# Fitting a minibinder to a MazF family protein

A tryptophan, the bulkiest of the amino acids, sits in a loop of our target, a MazF family transcriptional regulator from the DPANN group. The surrounding site mixes loops, strands and a helix, with both greasy and polar side chains.

The target sequence, possibly one domain of the full protein: MRMQENGHENMLEISKGEIWLIDLPEGMGHEQKGKRPGIVAAGVKQTSIAIILPLTGEMDKARFAWTHPIAPSKENGLDKESVCLVFQMRSLDKQRLIHKFGKIEKKDMEAIDAILADMLKLERRS

The starting binder, a helical protein of 84 residues: MNKKLEKAMKEVSGYSDRIVKVLEEALGDWSEEELKELFENEDQLDAVVILILLKDGATDEEMEEGLKYMKKVKEKYKKEYFKN

Here is the predicted structure of the unmutated complex.
């Protein structure tokens, strides 16, 4: 119904679960750099910040904790099997989101949310 | 709990007990390798702190406080890398 409820006045409209080509900062020699796909985990409402979970085609990475494999689909726009590296989440300026590939399936986002909750202890309140 | 992290968090004072407790509960069981990787990348640290506090329902002021707190914890933690 409301078309602009989540649109901040000076920010890209992004939604949780969208997959974007992102422009990782260059000049850093210890992290992946260049243009890579990533999943939007959250947008920060008051800023131009997006929380991004990077994707890799290196399927061996699925053996590590806090990762989740994602099969390619028309809905998500990926062209090959990928692994979401949840532990390597990053905060990035929304300007670094270049173009949207699509949106991951609900089941994959739910799995990733469960990994985030476990990793960050978000469901433990007592 | 990771002892290096616990020590670093206790050495940083002047921050809300509620925010400190939320962050301690979320990060306290992270392995040394995970914490090292986290603290070597400021963008990753900020993302982790923001996600923890957003899910907790923190206010904007509490979010800023948590980011400042963990930056100081990072500084203390890095110093401890060489003592053990």
């Amino acid at each position: 119904m409301r078309m602009q409820e989540n649109g901040h006045e000076n920010m890209l409209e992004i939604s949780k679960g969208e997959i974007w080509l992102i422009d990782l900062p260059e000049g850093m020699g210890h992290e992946q750099k260049g243009k890579r796909p990533g999943i939007v985990a959250a947008g920060v409402k008051q800023t131009s910040i997006a929380i991004i979970l990077p994707l890799t085609g290196e399927m061996d990475k699925a053996r590590f904790a806090w990762t989740h494999p994602i099969a390619p689909s028309k809905e998500n726009g990926l062209d090959k099997e990928s692994v979401c590296l949840v532990f390597q989440m990053r905060s990035l300026d929304k300007q670094r989101l270049i173009h949207k590939f699509g949106k991951i399936e609900k089941k994959d986002m739910e799995a990733i949310d469960a990994i985030l909750a476990d990793m960050l202890k978000l469901e433990r309140r007592s | 709990m990771n002892k290096k992290l616990e020590k670093a968090m206790k050495e940083v004072s002047g921050y809300s007990d509620r925010i400190v407790k939320v962050l301690e509960e979320a990060l306290g069981d992270w392995s040394e390798e995970e914490l090292k990787e986290l603290f070597e990348n400021e963008d990753q640290l900020d993302a982790v702190v923001i996600l923890i506090l957003l899910k907790d329902g923190a206010t904007d002021e509490e979010m800023e406080e948590g980011l400042k707190y963990m930056k100081k914890v990072k500084e203390k933690y890095k110093k401890e890398y060489f003592k053990n």

All structures and binding effects here are computed, not measured.

At the start, the binder's fourth helix supplies most of the interface. Its A47, V48, I50 and L51 cover a patch that includes target V44, I51, M89 and L120, while its D43 and Q44 hydrogen-bond to target S91 and F87. Each mutant alters the binder and is compared with the baseline, the best design so far.

## 1. V48F+K55L

Once V48F+K55L is made, the predicted interaction is undermined. Binder V48 normally rests against target M89 and L120, and K55 against target L122, but the mutant has no reliable placement. Phenylalanine may be too bulky for the valine's space, though the two mutations can't be separated.

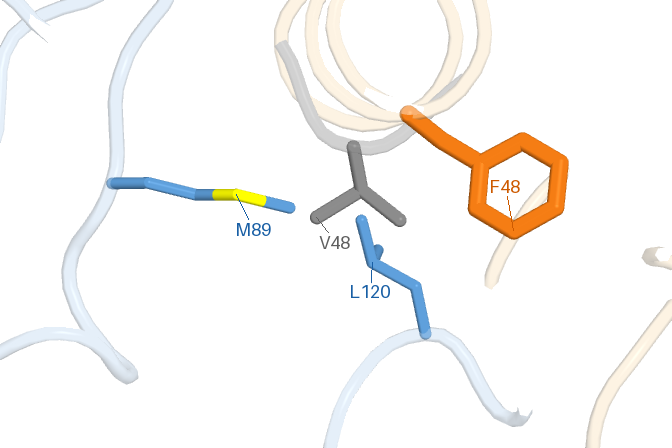
V48F beside target M89 and L120, with the old side chain gray, the new one orange and target residues blue. Each close-up shows one of several predicted models, with close polar atoms joined by dashes; the discussion ignores those that don't recur across predictions.

## 2. E34I

The E34I variant is a keeper, predicted to bind far better. The glutamate, in the binder's third helix, has no lasting contact, whereas isoleucine settles against target W66 and F87. Covering these aromatic rings with a nonpolar side chain likely outweighs the loss of a hydrogen bond from binder D43's backbone to target S91. This becomes the baseline.

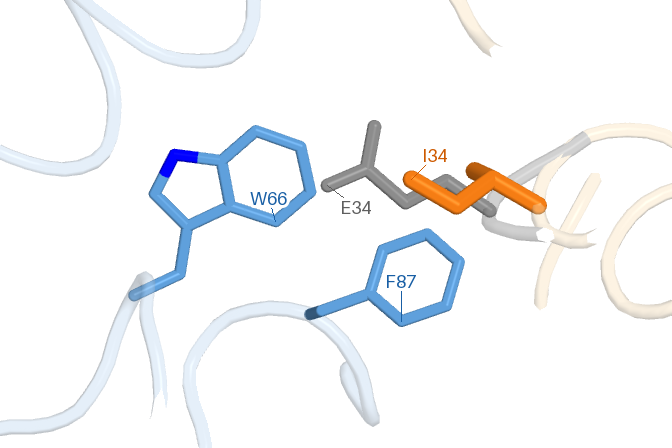
E34I with target W66 and F87.

## 3. A26L+Q44A+K55R

A26L+Q44A+K55R is predicted to be a far worse binder than the baseline. No dependable complex emerges. Alanine cannot reproduce binder Q44's hydrogen bond to the target F87 backbone, leucine adds bulk near target M119 and L120, and arginine alters the contact with target L122. Any of these could contribute.

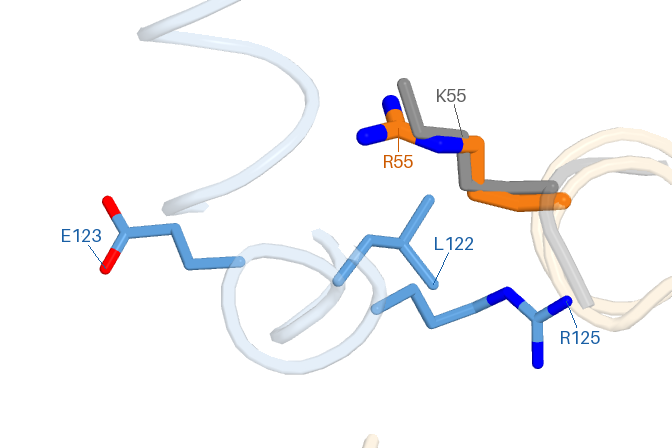
K55R with target L122, E123 and R125.

## 4. A8S+D29N+K55Y

If the binder acquires A8S+D29N+K55Y, the complex is expected to be more stable. Y55 keeps the lysine's contact with target L122, and binder V48 gains one with target L120. Position 8 stays out of contact, and N29 gives up a salt bridge to target K121. An aromatic ring plausibly suits leucine better than lysine does, but the credit belongs to the trio, and all three carry forward.

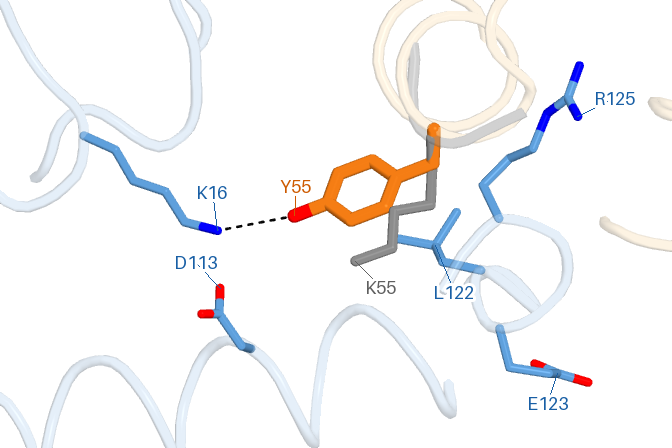
K55Y with nearby target residues, including K16, D113 and L122.

## 5. E25M+E37Q+I52T

Modelling E25M+E37Q+I52T suggests much poorer binding. Binder position 25 loses its salt bridge to target R124, and position 37 lets go of target F87 and its hydrogen bond to Q88. The smaller, polar T52 only grazes target L120. Binder W30 and I34 also leave the aromatic patch, a loss that new contacts with target K121 and A41 apparently cannot offset.

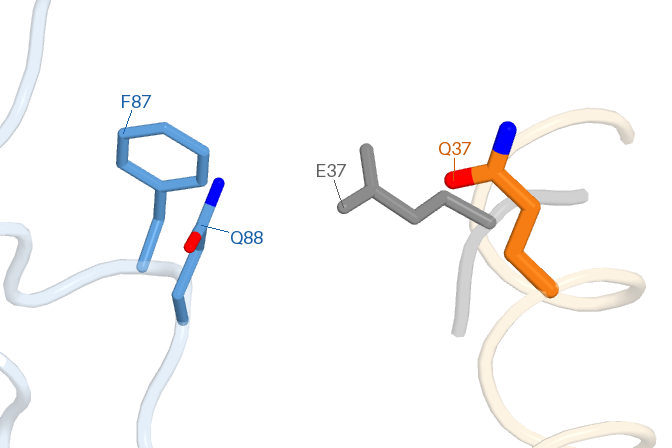
E37Q with target F87 and Q88.

## 6. Q44R+L54F

With Q44R+L54F in place, the predicted interaction is badly weakened, and the binder's position becomes uncertain. Binder Q44 normally bonds to the target F87 backbone and lies against R90, so arginine could bring like charges together. Phenylalanine may also crowd target A42, G43 and V44, which binder L54 only brushes.

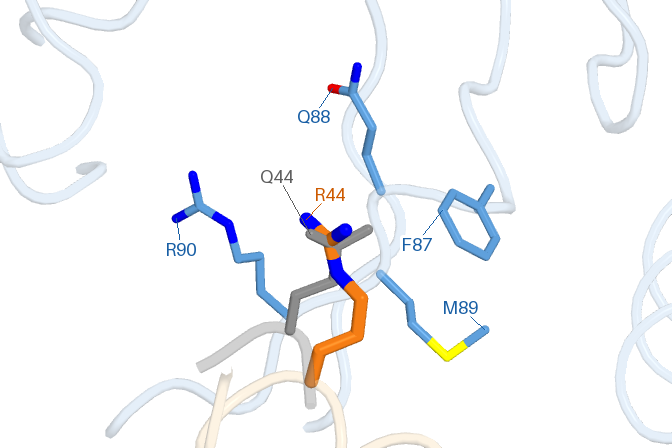
Q44R with target F87, Q88, M89 and R90.

## 7. A26M+N41D+D56N

The A26M+N41D+D56N variant is one to drop, with far worse predicted binding. M26, in the second helix, still only skims target L120 and K121, now L122 too, while binder positions 41 and 56 lose their faint contacts. The binder shifts, and its W30 loses target F87 and M119, including a backbone hydrogen bond. Peripheral changes seem able to dislodge a central residue.

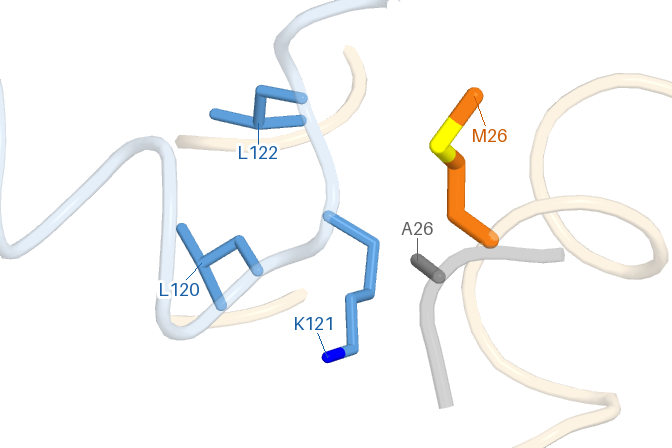
A26M with target L120, K121 and L122.

## 8. L54R

L54R is predicted to bind far worse than the baseline. Although the binder's leucine makes only glancing contact with target A42, G43 and V44, replacing it leaves no trustworthy docking arrangement. A long, charged side chain may fit poorly against this uncharged stretch, or the leucine may support the binder's own fold.

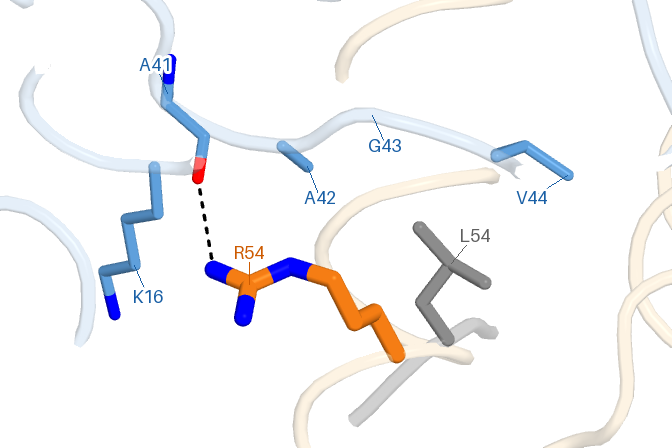
L54R with nearby target residues, including A42, G43 and V44.

## 9. S13G+D43S

Given S13G+D43S, the complex is expected to be more stable. Binder position 13 lies in a loop and has no lasting target contact either way. S43 retains the backbone-to-backbone hydrogen bond with target S91 and adds a bond from its hydroxyl to that residue's backbone. This may be the gain, even as binder V48 slips off target L120. Both mutations join the baseline.

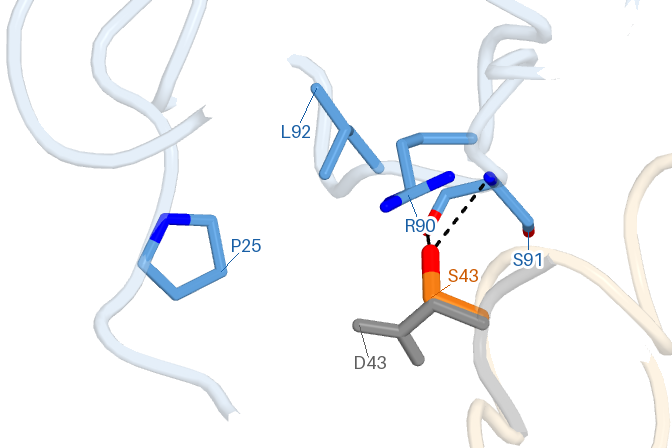
D43S with target P25, R90, S91 and L92.

## 10. V48A+L54R

The calculation for V48A+L54R points to much poorer binding. Here binder R54 finds a hydrogen bond to the target G43 backbone, but the shortened A48 hardly reaches target M89. Binder L51 also loses M89, W30 loses target F87, and E37 loses its bond to target Q88. Gains at target L122 and Q46 seem a poor exchange.

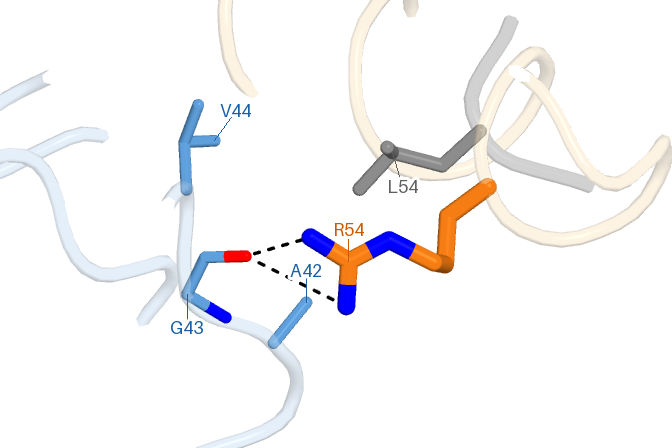
L54R with target A42, G43 and V44.

## 11. S43D

Once S43D restores the aspartate, the predicted interaction weakens. Binder D43 keeps the backbone pairing with target S91 and leans on R90, and binder V48 regains target L120, but the hydroxyl's hydrogen bond is gone. Because G13 is still present, this isolates a benefit from the serine, probably because it can donate a bond that a charged aspartate cannot.

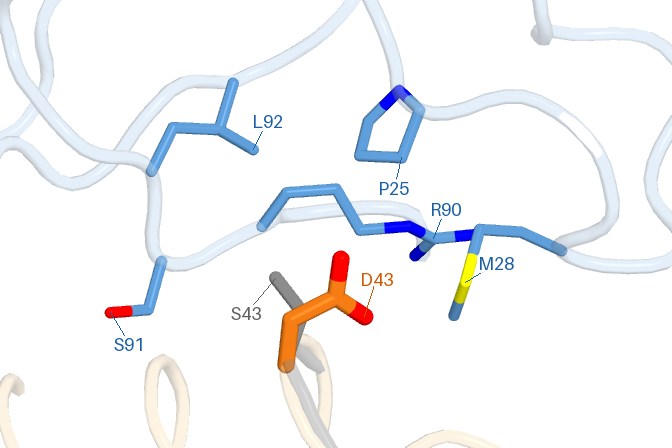
S43D with nearby target residues, including R90, S91 and L92.

## 12. D56A+Y77F

The D56A+Y77F variant is a drop, predicted to bind worse. Neither binder position, in the fourth and fifth helices respectively, holds a target contact before or after, so the contacts don't explain the result.

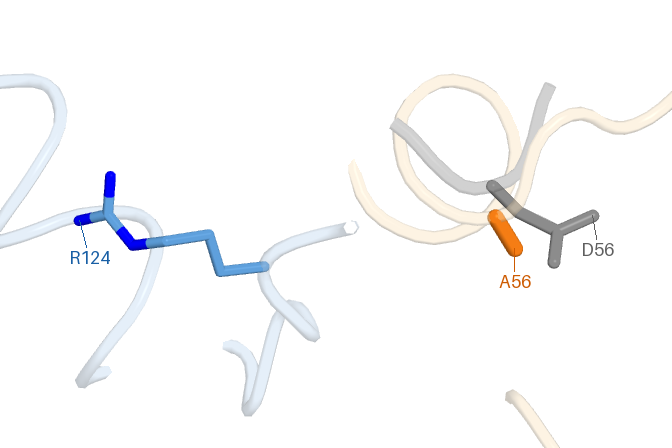
D56A with target R124.

## 13. E40N

E40N is predicted to bind about as well as the baseline. Neither glutamate nor asparagine at this spot in the binder's third helix engages the target, which fits the indifference to charge. The baseline keeps E40.

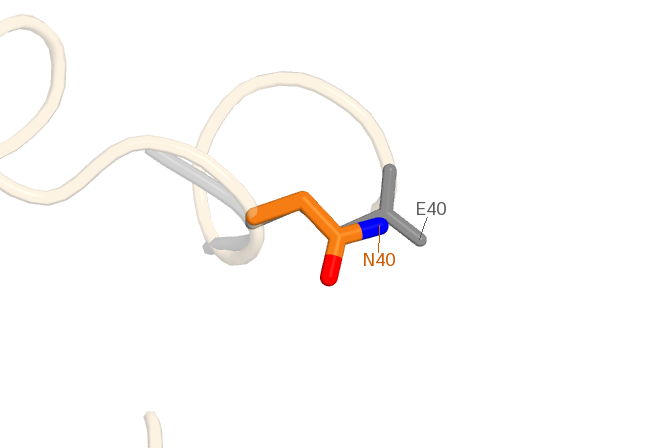
E40N, with no target residue near enough to draw.

## 14. I34E+S43D+V48A

Should the binder acquire I34E+S43D+V48A, the modelled complex becomes less stable. Binder E34 trades target W66 and F87 for a salt bridge with K121, D43 lacks the serine's extra bond, and A48 retreats from target M89. The binder shifts, and its W30 leaves target F87 and M119 for K121. The result agrees with the earlier single mutants at positions 34 and 43.

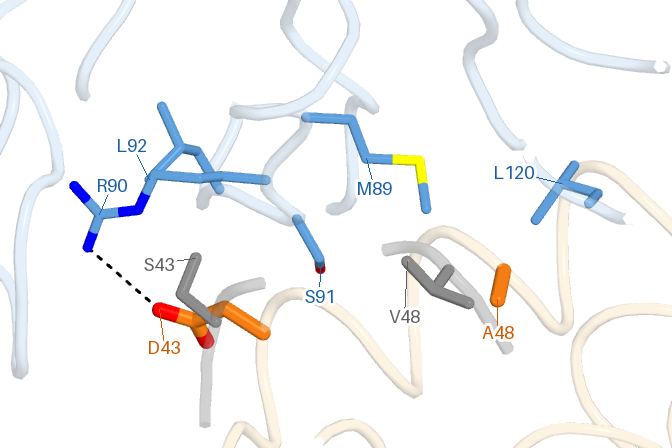
S43D and V48A with nearby target residues, including M89, S91 and L120.

## 15. S43N+Q44M+D46R

Evaluating S43N+Q44M+D46R suggests far poorer binding. Binder N43 still bonds to target S91, and R46 adds a bond there that the aspartate lacked. But M44 cannot make glutamine's hydrogen bond to the target F87 backbone, and binder W30 and E37 both come away from F87, with E37 also releasing target Q88. Attention to S91 apparently doesn't replace that network.

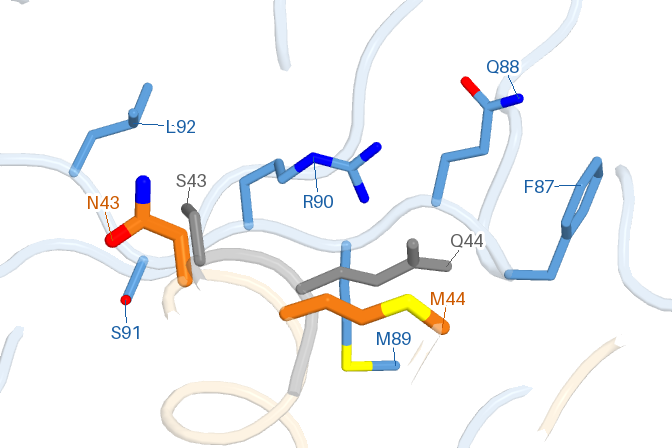
S43N and Q44M with target residues F87 through L92.

## 16. Q44D+A47G

After Q44D+A47G, the predicted interaction is severely undermined, with no convincing bound structure. Aspartate is shorter than binder Q44 and lacks its amide donor. Glycine removes the methyl group that binder A47 tucks among target I51, M89, R90 and S91, and it also tends to loosen helices. Either could be responsible.

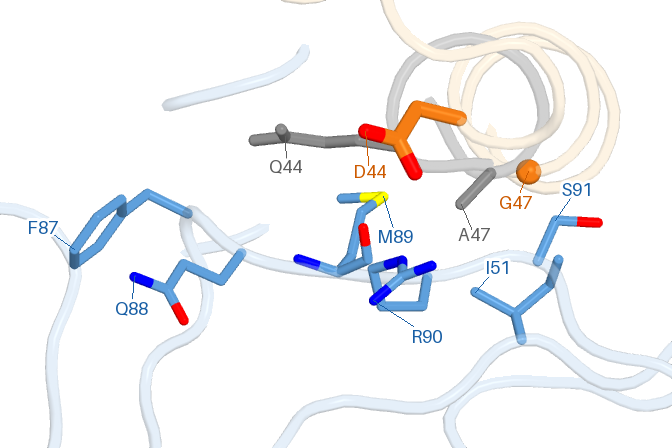
Q44D and A47G with nearby target residues, including I51, F87, M89 and R90.

## 17. E64L

The E64L variant is a drop, with weaker predicted binding. Leucine gives this unengaged position in the fifth helix a contact with target T47, while binder D60 gains target V44 and K45, and binder Y55 gains target A117. Meanwhile, binder W30 loses target F87 and M119. The new contacts seem to come at the expense of a more valuable set.

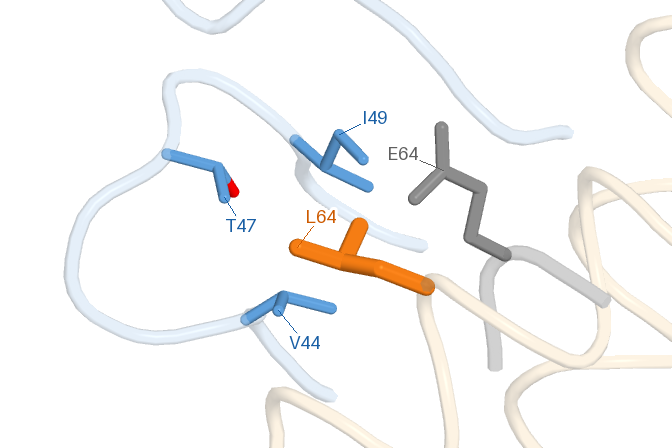
E64L with target V44, T47 and I49.

## 18. E25M+N29H+D60M

E25M+N29H+D60M is predicted to be about as good a binder as the baseline. Binder M25 only brushes target K121, as the glutamate now does, while H29 sits more firmly against it. Binder M60 swaps a faint contact with target Q46 for packing with V44 and T47. These additions at the rim bring no net gain, and the baseline stands.

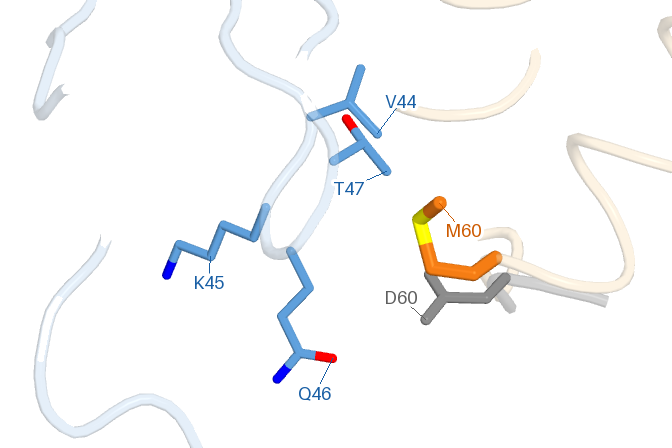
D60M with target V44, K45, Q46 and T47.

## 19. I34L+D46S+Y55L

With I34L+D46S+Y55L, the complex is expected to be far less stable. Binder L34 still meets target W66 and F87, and S46 stays marginal to target S91, like the aspartate. The visible loss is at binder position 55, where leucine fails to hold target L122. That makes Y55L the leading suspect, although the other two may contribute.

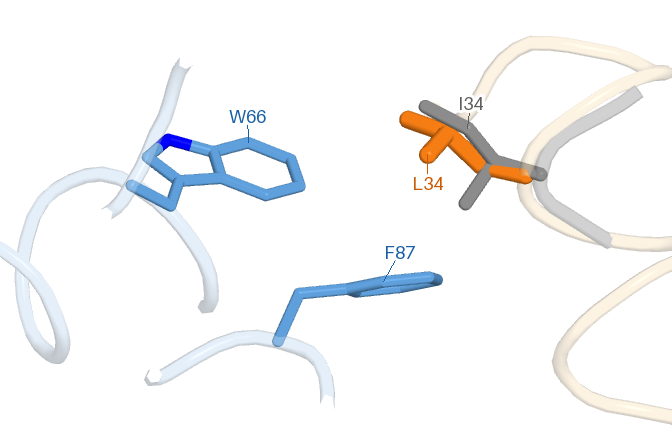
I34L with target W66 and F87.

## What this target wants

The best design is mutant 9, which carries A8S+S13G+D29N+E34I+D43S+K55Y. It has a confidently modelled interface and is predicted to bind far better than the start.

Its sequence: MNKKLEKSMKEVGGYSDRIVKVLEEALGNWSEEILKELFENESQLDAVVILILLYDGATDEEMEEGLKYMKKVKEKYKKEYFKN

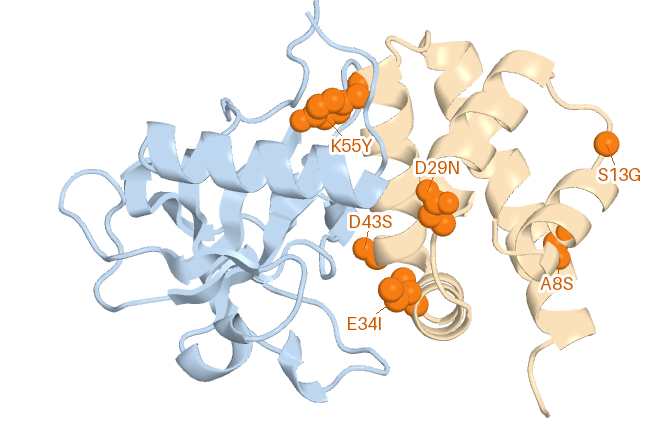
The final complex, with the target pale blue, the binder pale orange and side chains that differ from the start as orange spheres.

The predictions favor nonpolar cover for target W66 and F87, with isoleucine at binder position 34 giving the clearest single gain. They also favor keeping binder W30 against target F87, M119 and L120, since its departure from F87 repeatedly accompanies poorer outcomes.

Along the fourth helix, the favored design has a small A47 and aliphatic V48, I50, L51 and I52 over target V44, I51, M89 and L120, with aromatic Y55 against target L122. Its polar anchors are binder S43 bonding to target S91, Q44 to the F87 backbone, and E37 to Q88. Serine's edge over aspartate at 43 is tested directly, while support for E37, Q44, A47, V48, I52 and Y55 comes from combined mutations, and W30, I50 and L51 are never varied.

The predictions argue against glutamate at binder position 34, arginine at 54 and leucine at 64. Above all, they disfavor buying contacts at the rim at the cost of those around target F87.